The target was the putative catalytic core domain of a MazG NTP pyrophosphohydrolase from Oscillatoriales. Its binding site was mostly helical, running from a short loop across a hydrophobic patch to an exposed tryptophan among polar and charged side chains.

Target sequence: MNLAEYQQQAEKTYQPPSNLENSLAYITWVLGVSAKAGELSWRVTQLINESDGEMDYQTTLQIMDVMGFILWNMSQLASELKINLSDIAVSNLQKVAQLDNP

Starting binder, a 93-residue minibinder: SKKERNKKKAKKLANKVDAKLADMEDKQKEGLDKLAALQKKLKAAKPGSPEAKDLEKQIKKQVDKILATNAKKASEVNDAKAEYANFMQSIKS

Co-folded model of the target and the binder:
């Protein structure tokens, strides 16, 4: 599955928690990204403190699940703004290629 | 034993983080529901009326409240994470 196919499928799973008007509907997805980013940081915090940073299968699954929700919220935001998720990826890689090695 | 008490406290602190994350999501939904209700009222109001202008002000205020509440809840989550991490490091000495 490529990013364009993912975005199209993600649109079919759209179930907003509220019936916001289009002009403000993007707020839902921004808040979702915020919440899931906090959860991702939490799962990594647990990994560091419980497993000494050793990645195991169960921890990898938990992190992958949260990353999936971040991607889903970002994809829904992109759709709300009428932006192709693939274009976001290409644009970002062009920007990263312009940065010196970090 | 001390090891069992440490494991119980670690679980209690971890549960607190999970509760704060859930509370943050609950407050997001609560704020978004209120915003949607205001938008519905505005759509039903006569354009340009005193009622419509008041609802537009309430909508702007509710958006600010949603964002401020989200920042506050994110801070509470981070504080709970720090408490958990600090405890876990203290028992690994």
């Amino acid at each position: 599955m490529n990013l364009a196919e993912y975005q199209q499928q993600a649109e079919k799973t759209y179930q907003p928690p509220s019936n916001l008007e289009n002009s403000l509907a993007y707020i839902t997805w921004v808040l979702g990204v915020s919440a899931k980013a906090g959860e991702l940081s939490w799962r990594v915090t647990q990994l560091i403190n419980e497993s000494d940073g050793e990645m195991d299968y169960q921890t990898t699954l938990q992190i992958m699940d949260v990353m999936g929700f971040i991607l889903w919220n970002m994809s829904q935001l992109a759709s709300e703004l009428k932006i192709n998720l693939s274009d976001i990826a290409v644009s970002n890689l062009q920007k990263v290629a312009q940065l010196d090695n970090p | 034993s001390k090891k069992e008490r440490n494991k119980k406290k670690a679980k209690k602190l971890a549960n607190k983080v999970d509760a704060k994350l859930a509370d943050m999501e609950d407050k997001q939904k609560e704020g978004l529901d209120k915003l949607a209700a205001l938008q519905k009222k505005l759509k039903a109001a006569k354009p340009g009326s005193p009622e419509a202008k008041d609802l537009e002000k309430q909508i702007k205020k509710q958006v600010d409240k949603i964002l401020a509440t989200n920042a506050k809840k994110a801070s509470e989550v981070n504080d709970a994470k720090a408490e958990y991490a600090n405890f876990m490091q203290s028992i690994k000495s």

The binder laid two helices along this site. Helix 1 ran from the target's W42 and R43 past L31 to the loop spanning P17 to E21, and helix 2 returned from the target's I27 toward N49. Every structure and outcome here was a model's prediction, and none was measured in a lab. Each variant carried one or two swaps in the binder and was compared with the template, the best design up to that point.

The first variant combined L32F and Q39M in helix 1, and predicted affinity decreased. F32 lay against the target's T28 and L31, as the leucine had. Q39 had packed against the target's L20, E21 and L24 and hydrogen-bonded to the E21 backbone, whereas methionine, which has no amide to offer, only grazed that region. The lost anchor was a plausible cause, though the bulkier F32 may have contributed.

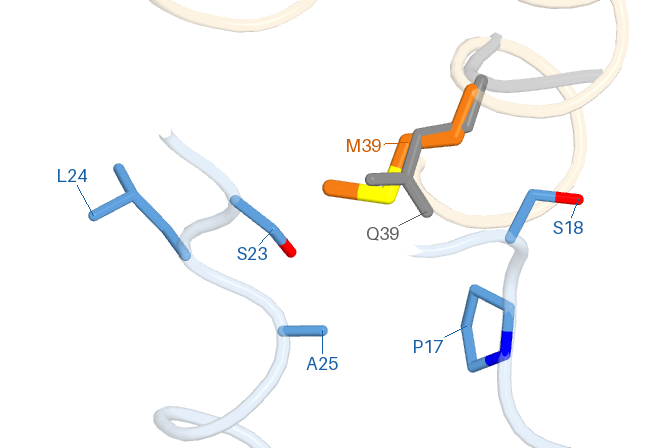
Q39M near the target's P17, S18, S23, L24 and A25, with the old binder laid onto the new pose, the old side chain gray, the new one orange and target residues blue. Dashes in these pictures mark polar contacts in a single prediction; the description keeps to bonds found in a majority of the models.

A14Q in helix 1 with Y84H in helix 2 gave a large predicted loss. A14 and Y84 had both rested on the target's W42, and the tyrosine had also reached T45 and N49 and hydrogen-bonded to E50. The variant could not be placed with confidence, so its contacts were unknown. Making two neighbors of the tryptophan more polar may have spoiled its hydrophobic cover.

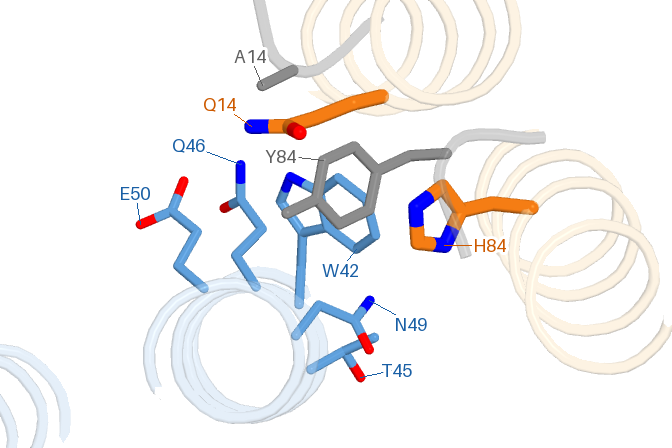
Y84H and A14Q with the target's W42, T45, Q46, N49 and E50.

Predicted affinity fell when D33E in helix 1 was paired with K92L in the binder's tail. D33 had only brushed the target's P17 and S18, and glutamate found no lasting partner. K92 had hydrogen-bonded to the backbone of the target's I48 and N49 and formed a salt bridge with D52. Leucine could do neither and lost touch with the target, although the cost could not be divided between the swaps.

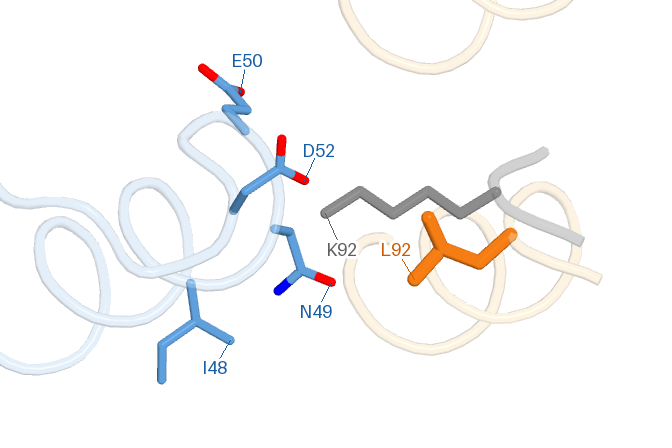
K92L beside the target's I48, N49, E50 and D52.

D33E together with Y84W produced a predicted loss. E33 again made no stable contact. The indole of W84 spread over the target's W42, T45, Q46, N49 and E50, but gave up the tyrosine's hydrogen bond to E50. Either that trade or the longer acid at 33 could have been responsible.

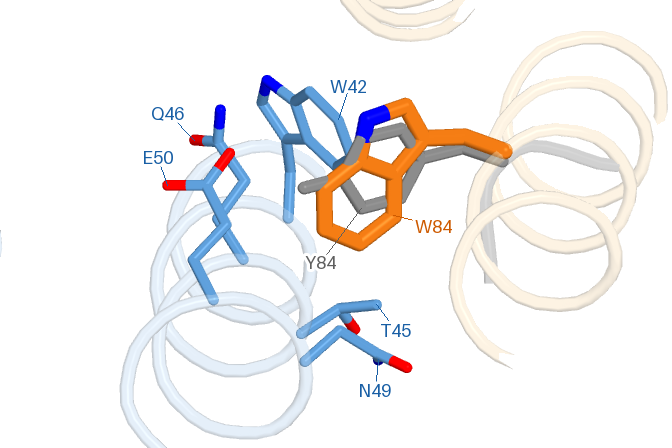
Y84W against the target's W42, T45, Q46, N49 and E50.

N70H, in helix 2, left predicted affinity essentially unchanged. Like asparagine, histidine packed against the target's L31 and hydrogen-bonded to S34, so it appeared to do the same job. The binder's L32 and I66 slipped off L31, with little net effect. The starting design remained the template.

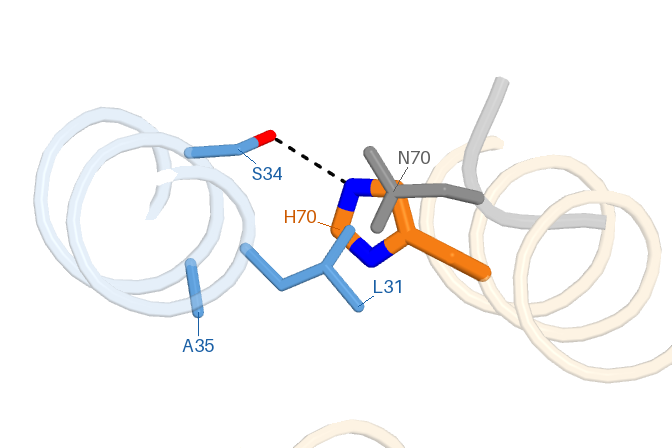
N70H with the target's L31, S34 and A35.

With L67F, also in helix 2, predicted affinity increased. The leucine had made no consistent contact with the target, while the phenylalanine reached I27, V30 and L31. These aliphatic side chains formed a good landing place for an aromatic ring, and the gain probably came from burying hydrophobic surface that leucine had not reached. This variant became the template.

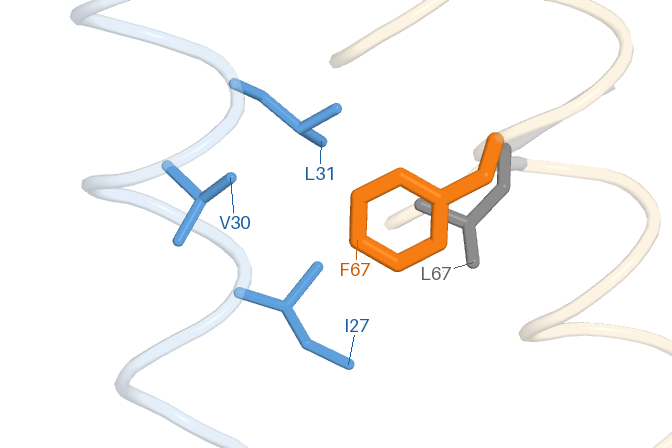
L67F facing the target's I27, V30 and L31.

K81R and Y84W, a turn apart in helix 2, brought a predicted gain. K81 had hydrogen-bonded to the backbone of the target's G38 and lain against S41 and W42. Arginine kept that packing, extended it to T45 and moved the hydrogen bond there. W84 covered the target's W42, T45, Q46 and N49, releasing E50. Since Y84W had also appeared in a losing pair, its value may have depended on its partners. Both swaps were carried forward.

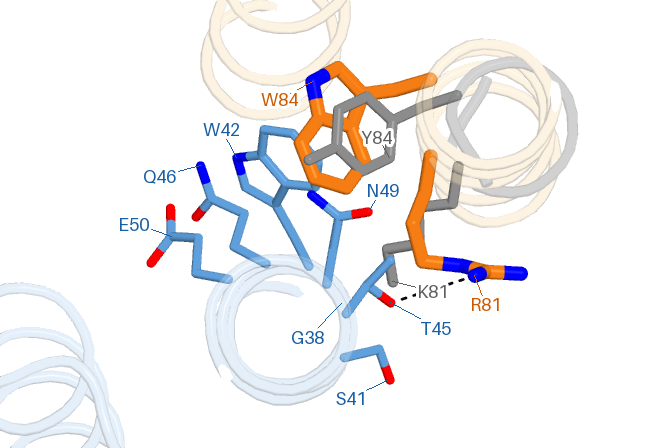
Y84W and K81R with the target's G38, S41, W42, T45, Q46, N49 and E50.

K92R made no appreciable difference to predicted affinity. In this template the lysine hydrogen-bonded to the target's N49, and arginine packed against the same residue and bonded to its backbone. One long, basic side chain seemed as good as another at this edge of the interface, and K92 stayed.

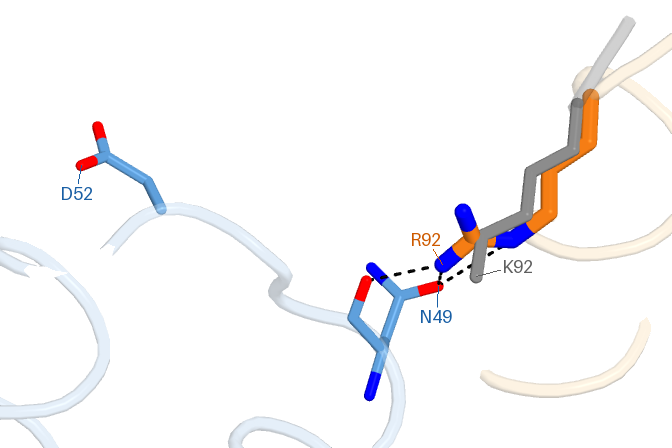
K92R near the target's N49 and D52.

The pairing of D18E in helix 1 with F67Y raised predicted affinity. E18 kept the aspartate's hydrogen bond to the target's W42 and salt bridge with R43, and Y67 sat on I27 and L31 as phenylalanine had. The new contacts appeared elsewhere: the binder's Q28 hydrogen-bonded to the target's S34, binder D33 to target S18, and binder K43 formed a salt bridge with target E21. The pair may have seated helix 1 a little differently, though neither swap could be credited alone. This variant was the new template.

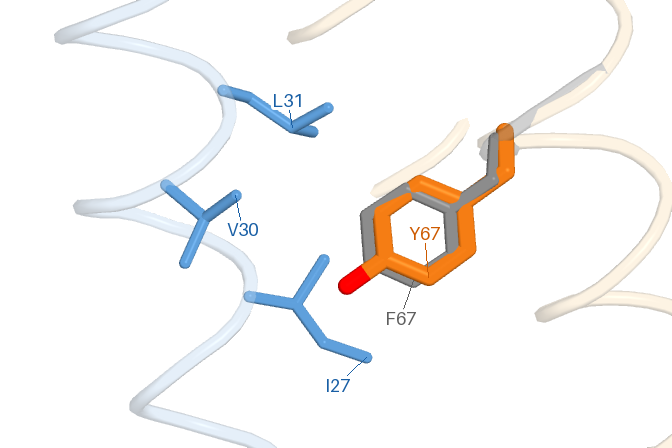
F67Y beside the target's I27, V30 and L31.

N70F caused a large predicted loss. The asparagine had packed against the target's L31 and hydrogen-bonded to S34, whereas phenylalanine merely leaned on S34. The binder's Q28 also lost its hydrogen bonds to S34 and the L31 backbone. Because histidine had been tolerated here, a ring as such was unlikely to be the problem. A larger ring with no hydrogen-bonding group probably disrupted this polar cluster.

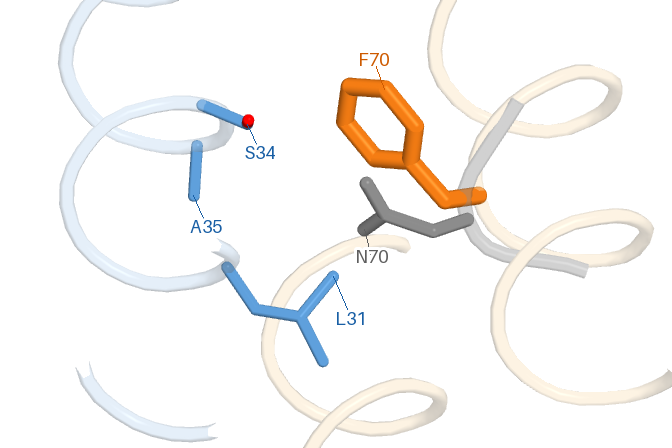
N70F with the target's L31, S34 and A35.

Predicted affinity dropped sharply for E18D with D33L. Back at position 18, aspartate still engaged the target's W42 and R43. Leucine at 33, however, lost the hydrogen bonds to the target's S18 and made no lasting contact in their place, and the salt bridge from binder K43 to target E21 disappeared. That pointed to a weaker hold on the loop, although the reversion at 18 may have shared the blame.

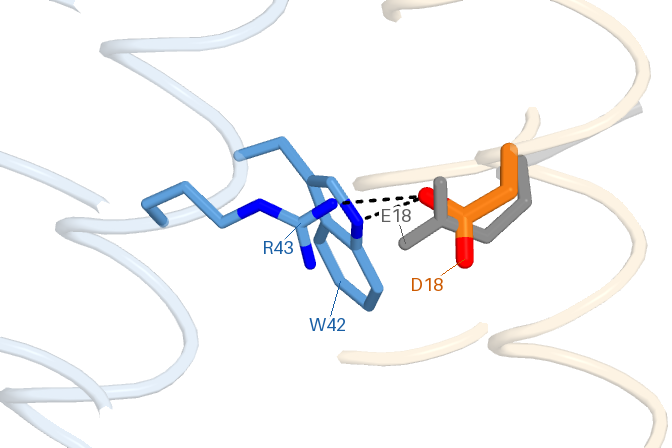
E18D beside the target's W42 and R43.

Q28E, in the middle of helix 1, led to a steep predicted loss. The glutamine had hydrogen-bonded to the target's L31 backbone and S34, and glutamate kept only the packing against L31. The two side chains are nearly the same shape, but a carboxylate cannot donate a hydrogen bond to a backbone carbonyl and is costly to bury, which likely explained the result. Binder D33 and K43 also lost bonds to the target's loop.

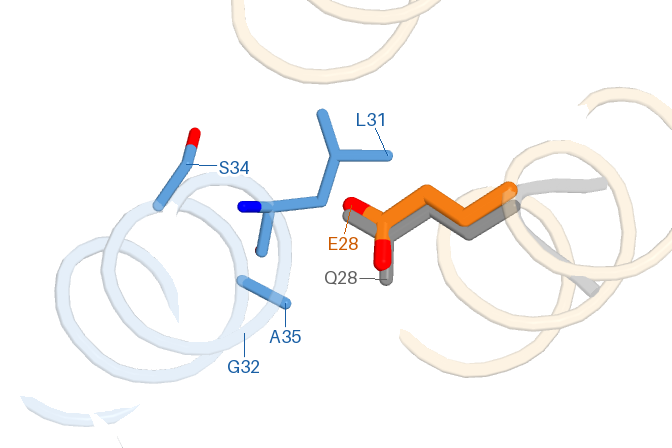
Q28E with the target's L31, G32, S34 and A35.

A36F, further along helix 1, lowered predicted affinity. Alanine and phenylalanine both touched the target's L20, so the ring found no new partner. Meanwhile the binder's L35 came away from L20, and D33 lost its hydrogen bonds to the target's S18. The extra bulk seemed to hold the loop away from the helix.

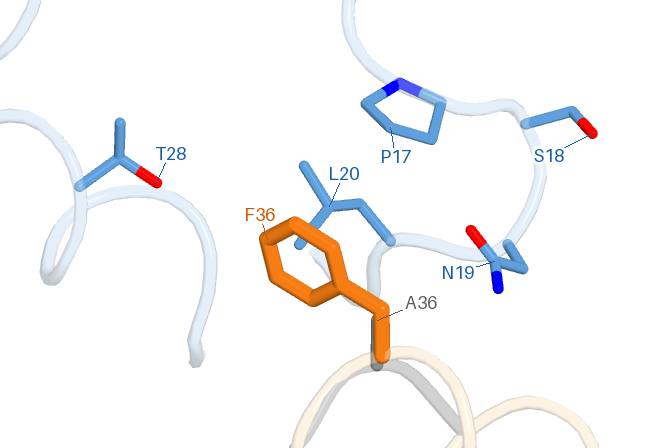
A36F near the target's P17, S18, N19, L20 and T28.

For R81M the predicted loss was large. Methionine still lay against the target's S41 and W42, but lacked arginine's packing and hydrogen bond at T45. Further off, the binder's Q28 let go of the target's S34, and binder Y67 came off target L31. A long nonpolar chain was apparently not enough, and the polar, charged tip may have helped to position helix 2.

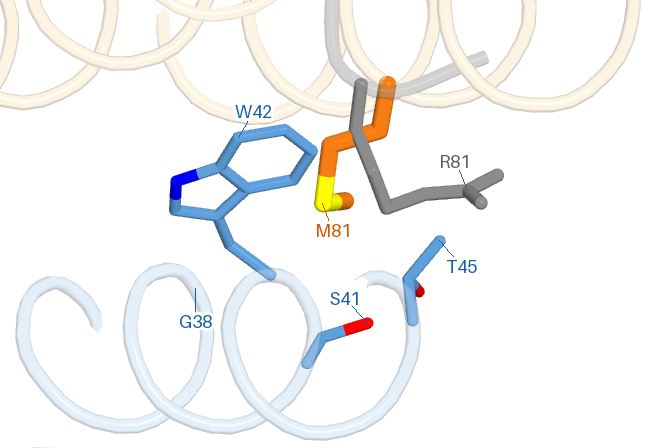
R81M with the target's G38, S41, W42 and T45.

D33Y decreased predicted affinity. The tyrosine stacked against the target's P17 but gave up the aspartate's hydrogen bonds to S18. Every replacement tried here, whether glutamate, leucine or tyrosine, had been part of a predicted loss, suggesting that a short polar side chain best suited this loop. Only tyrosine was tested alone.

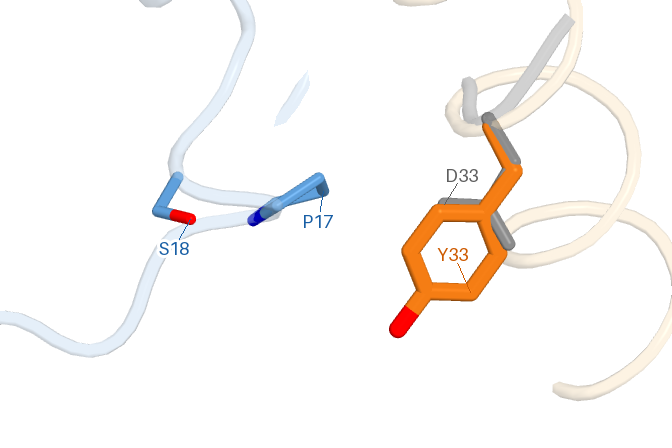
D33Y beside the target's P17 and S18.

L21I in helix 1 with K92I in the tail reduced predicted affinity substantially. I21 touched the target's E39 and W42 just as leucine had, and I92 lost only a glancing contact with N49, so the local contacts did not explain the size of the loss. The binder's D33 and L35 did come away from the target's S18 and L20. Isoleucine's branching close to the backbone may have shifted helix 1, but that remained a guess.

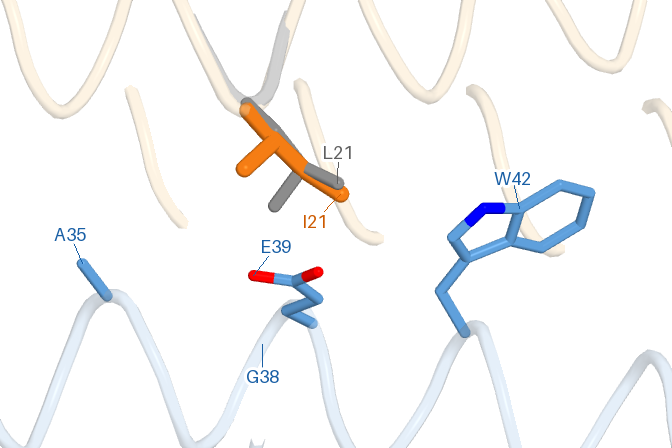
L21I with the target's A35, G38, E39 and W42.

V77P, within helix 2, resulted in a large predicted loss. The valine had hardly reached the target's G38, and proline made no stable contact, so little was lost directly. Proline lacks the amide hydrogen that a helix needs and probably distorted this one. Consistent with a wider disturbance, the binder's Q28, D33 and A36 lost contacts with the target's S34, S18 and L20, respectively.

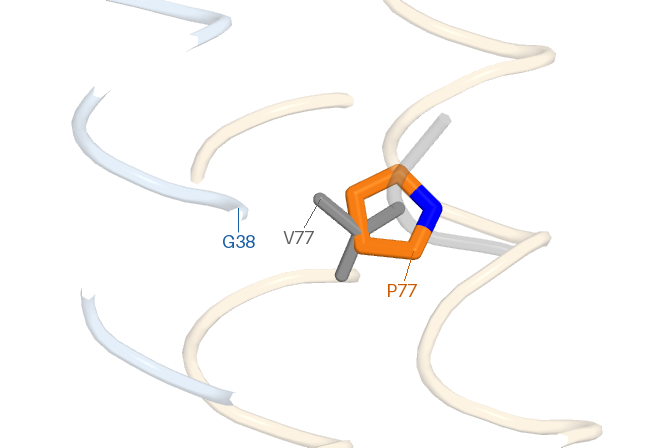
V77P opposite the target's G38.

M88S, near the end of helix 2, gave a predicted loss. Methionine had packed against the target's N49, which the short serine scarcely reached. Binder Q28 also lost its bond to target S34, and binder K43 its salt bridge to target E21. Even at this polar rim, a side chain long enough to cover the surface seemed useful.

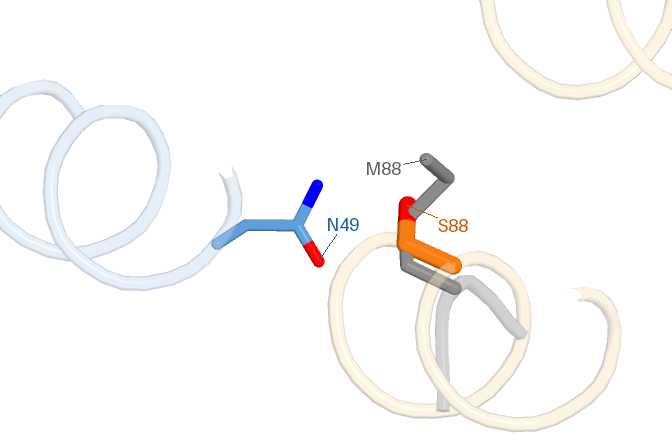
M88S beside the target's N49.

The best design overall was therefore the template carrying D18E, L67Y, K81R and Y84W. It showed a large predicted gain over the start, with a confidently modelled interface.

Final binder: SKKERNKKKAKKLANKVEAKLADMEDKQKEGLDKLAALQKKLKAAKPGSPEAKDLEKQIKKQVDKIYATNAKKASEVNDARAEWANFMQSIKS

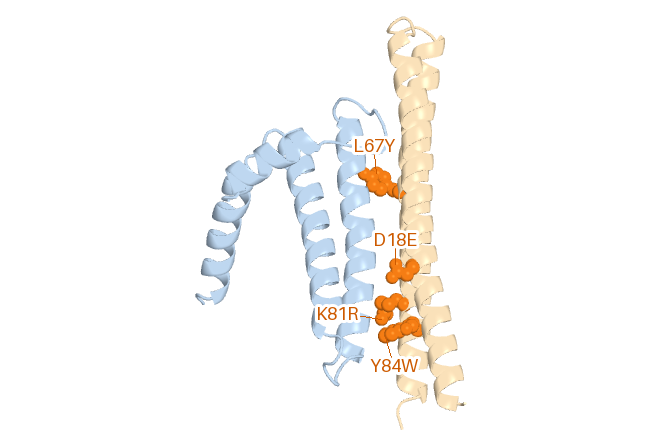
The final complex, with the target pale blue, the binder pale orange and the side chains that differ from the start as orange spheres.

For this target, the predictions favored an aromatic ring at binder position 67 on the target's I27 and L31, surrounded by the binder's L32, V63 and I66. Next to that patch they favored neutral hydrogen-bonding side chains aimed at the target's S34: glutamine at 28 and asparagine or histidine at 70. The target's W42 was enclosed by the binder's A14, V17, L21, R81 and W84, with arginine at 81 reaching on to T45 and an acid at 18 pairing with R43. Glutamate at 18 and tryptophan at 84 were supported only in combination with other swaps.

At the target's loop, the preferred arrangement was the binder's D33 against S18, a small residue at 36 against L20, and Q39 and K43 against E21. At the far end, methionine at 88 covered the target's N49, and lysine or arginine served equally at 92. The predictions argued against an acid at 28, nonpolar replacements at 70 or 81, added bulk at 33 or 36, a short side chain at 88, and proline within helix 2. Extra size helped where it reached uncovered hydrophobic surface, and tended to hurt where it displaced hydrogen bonds.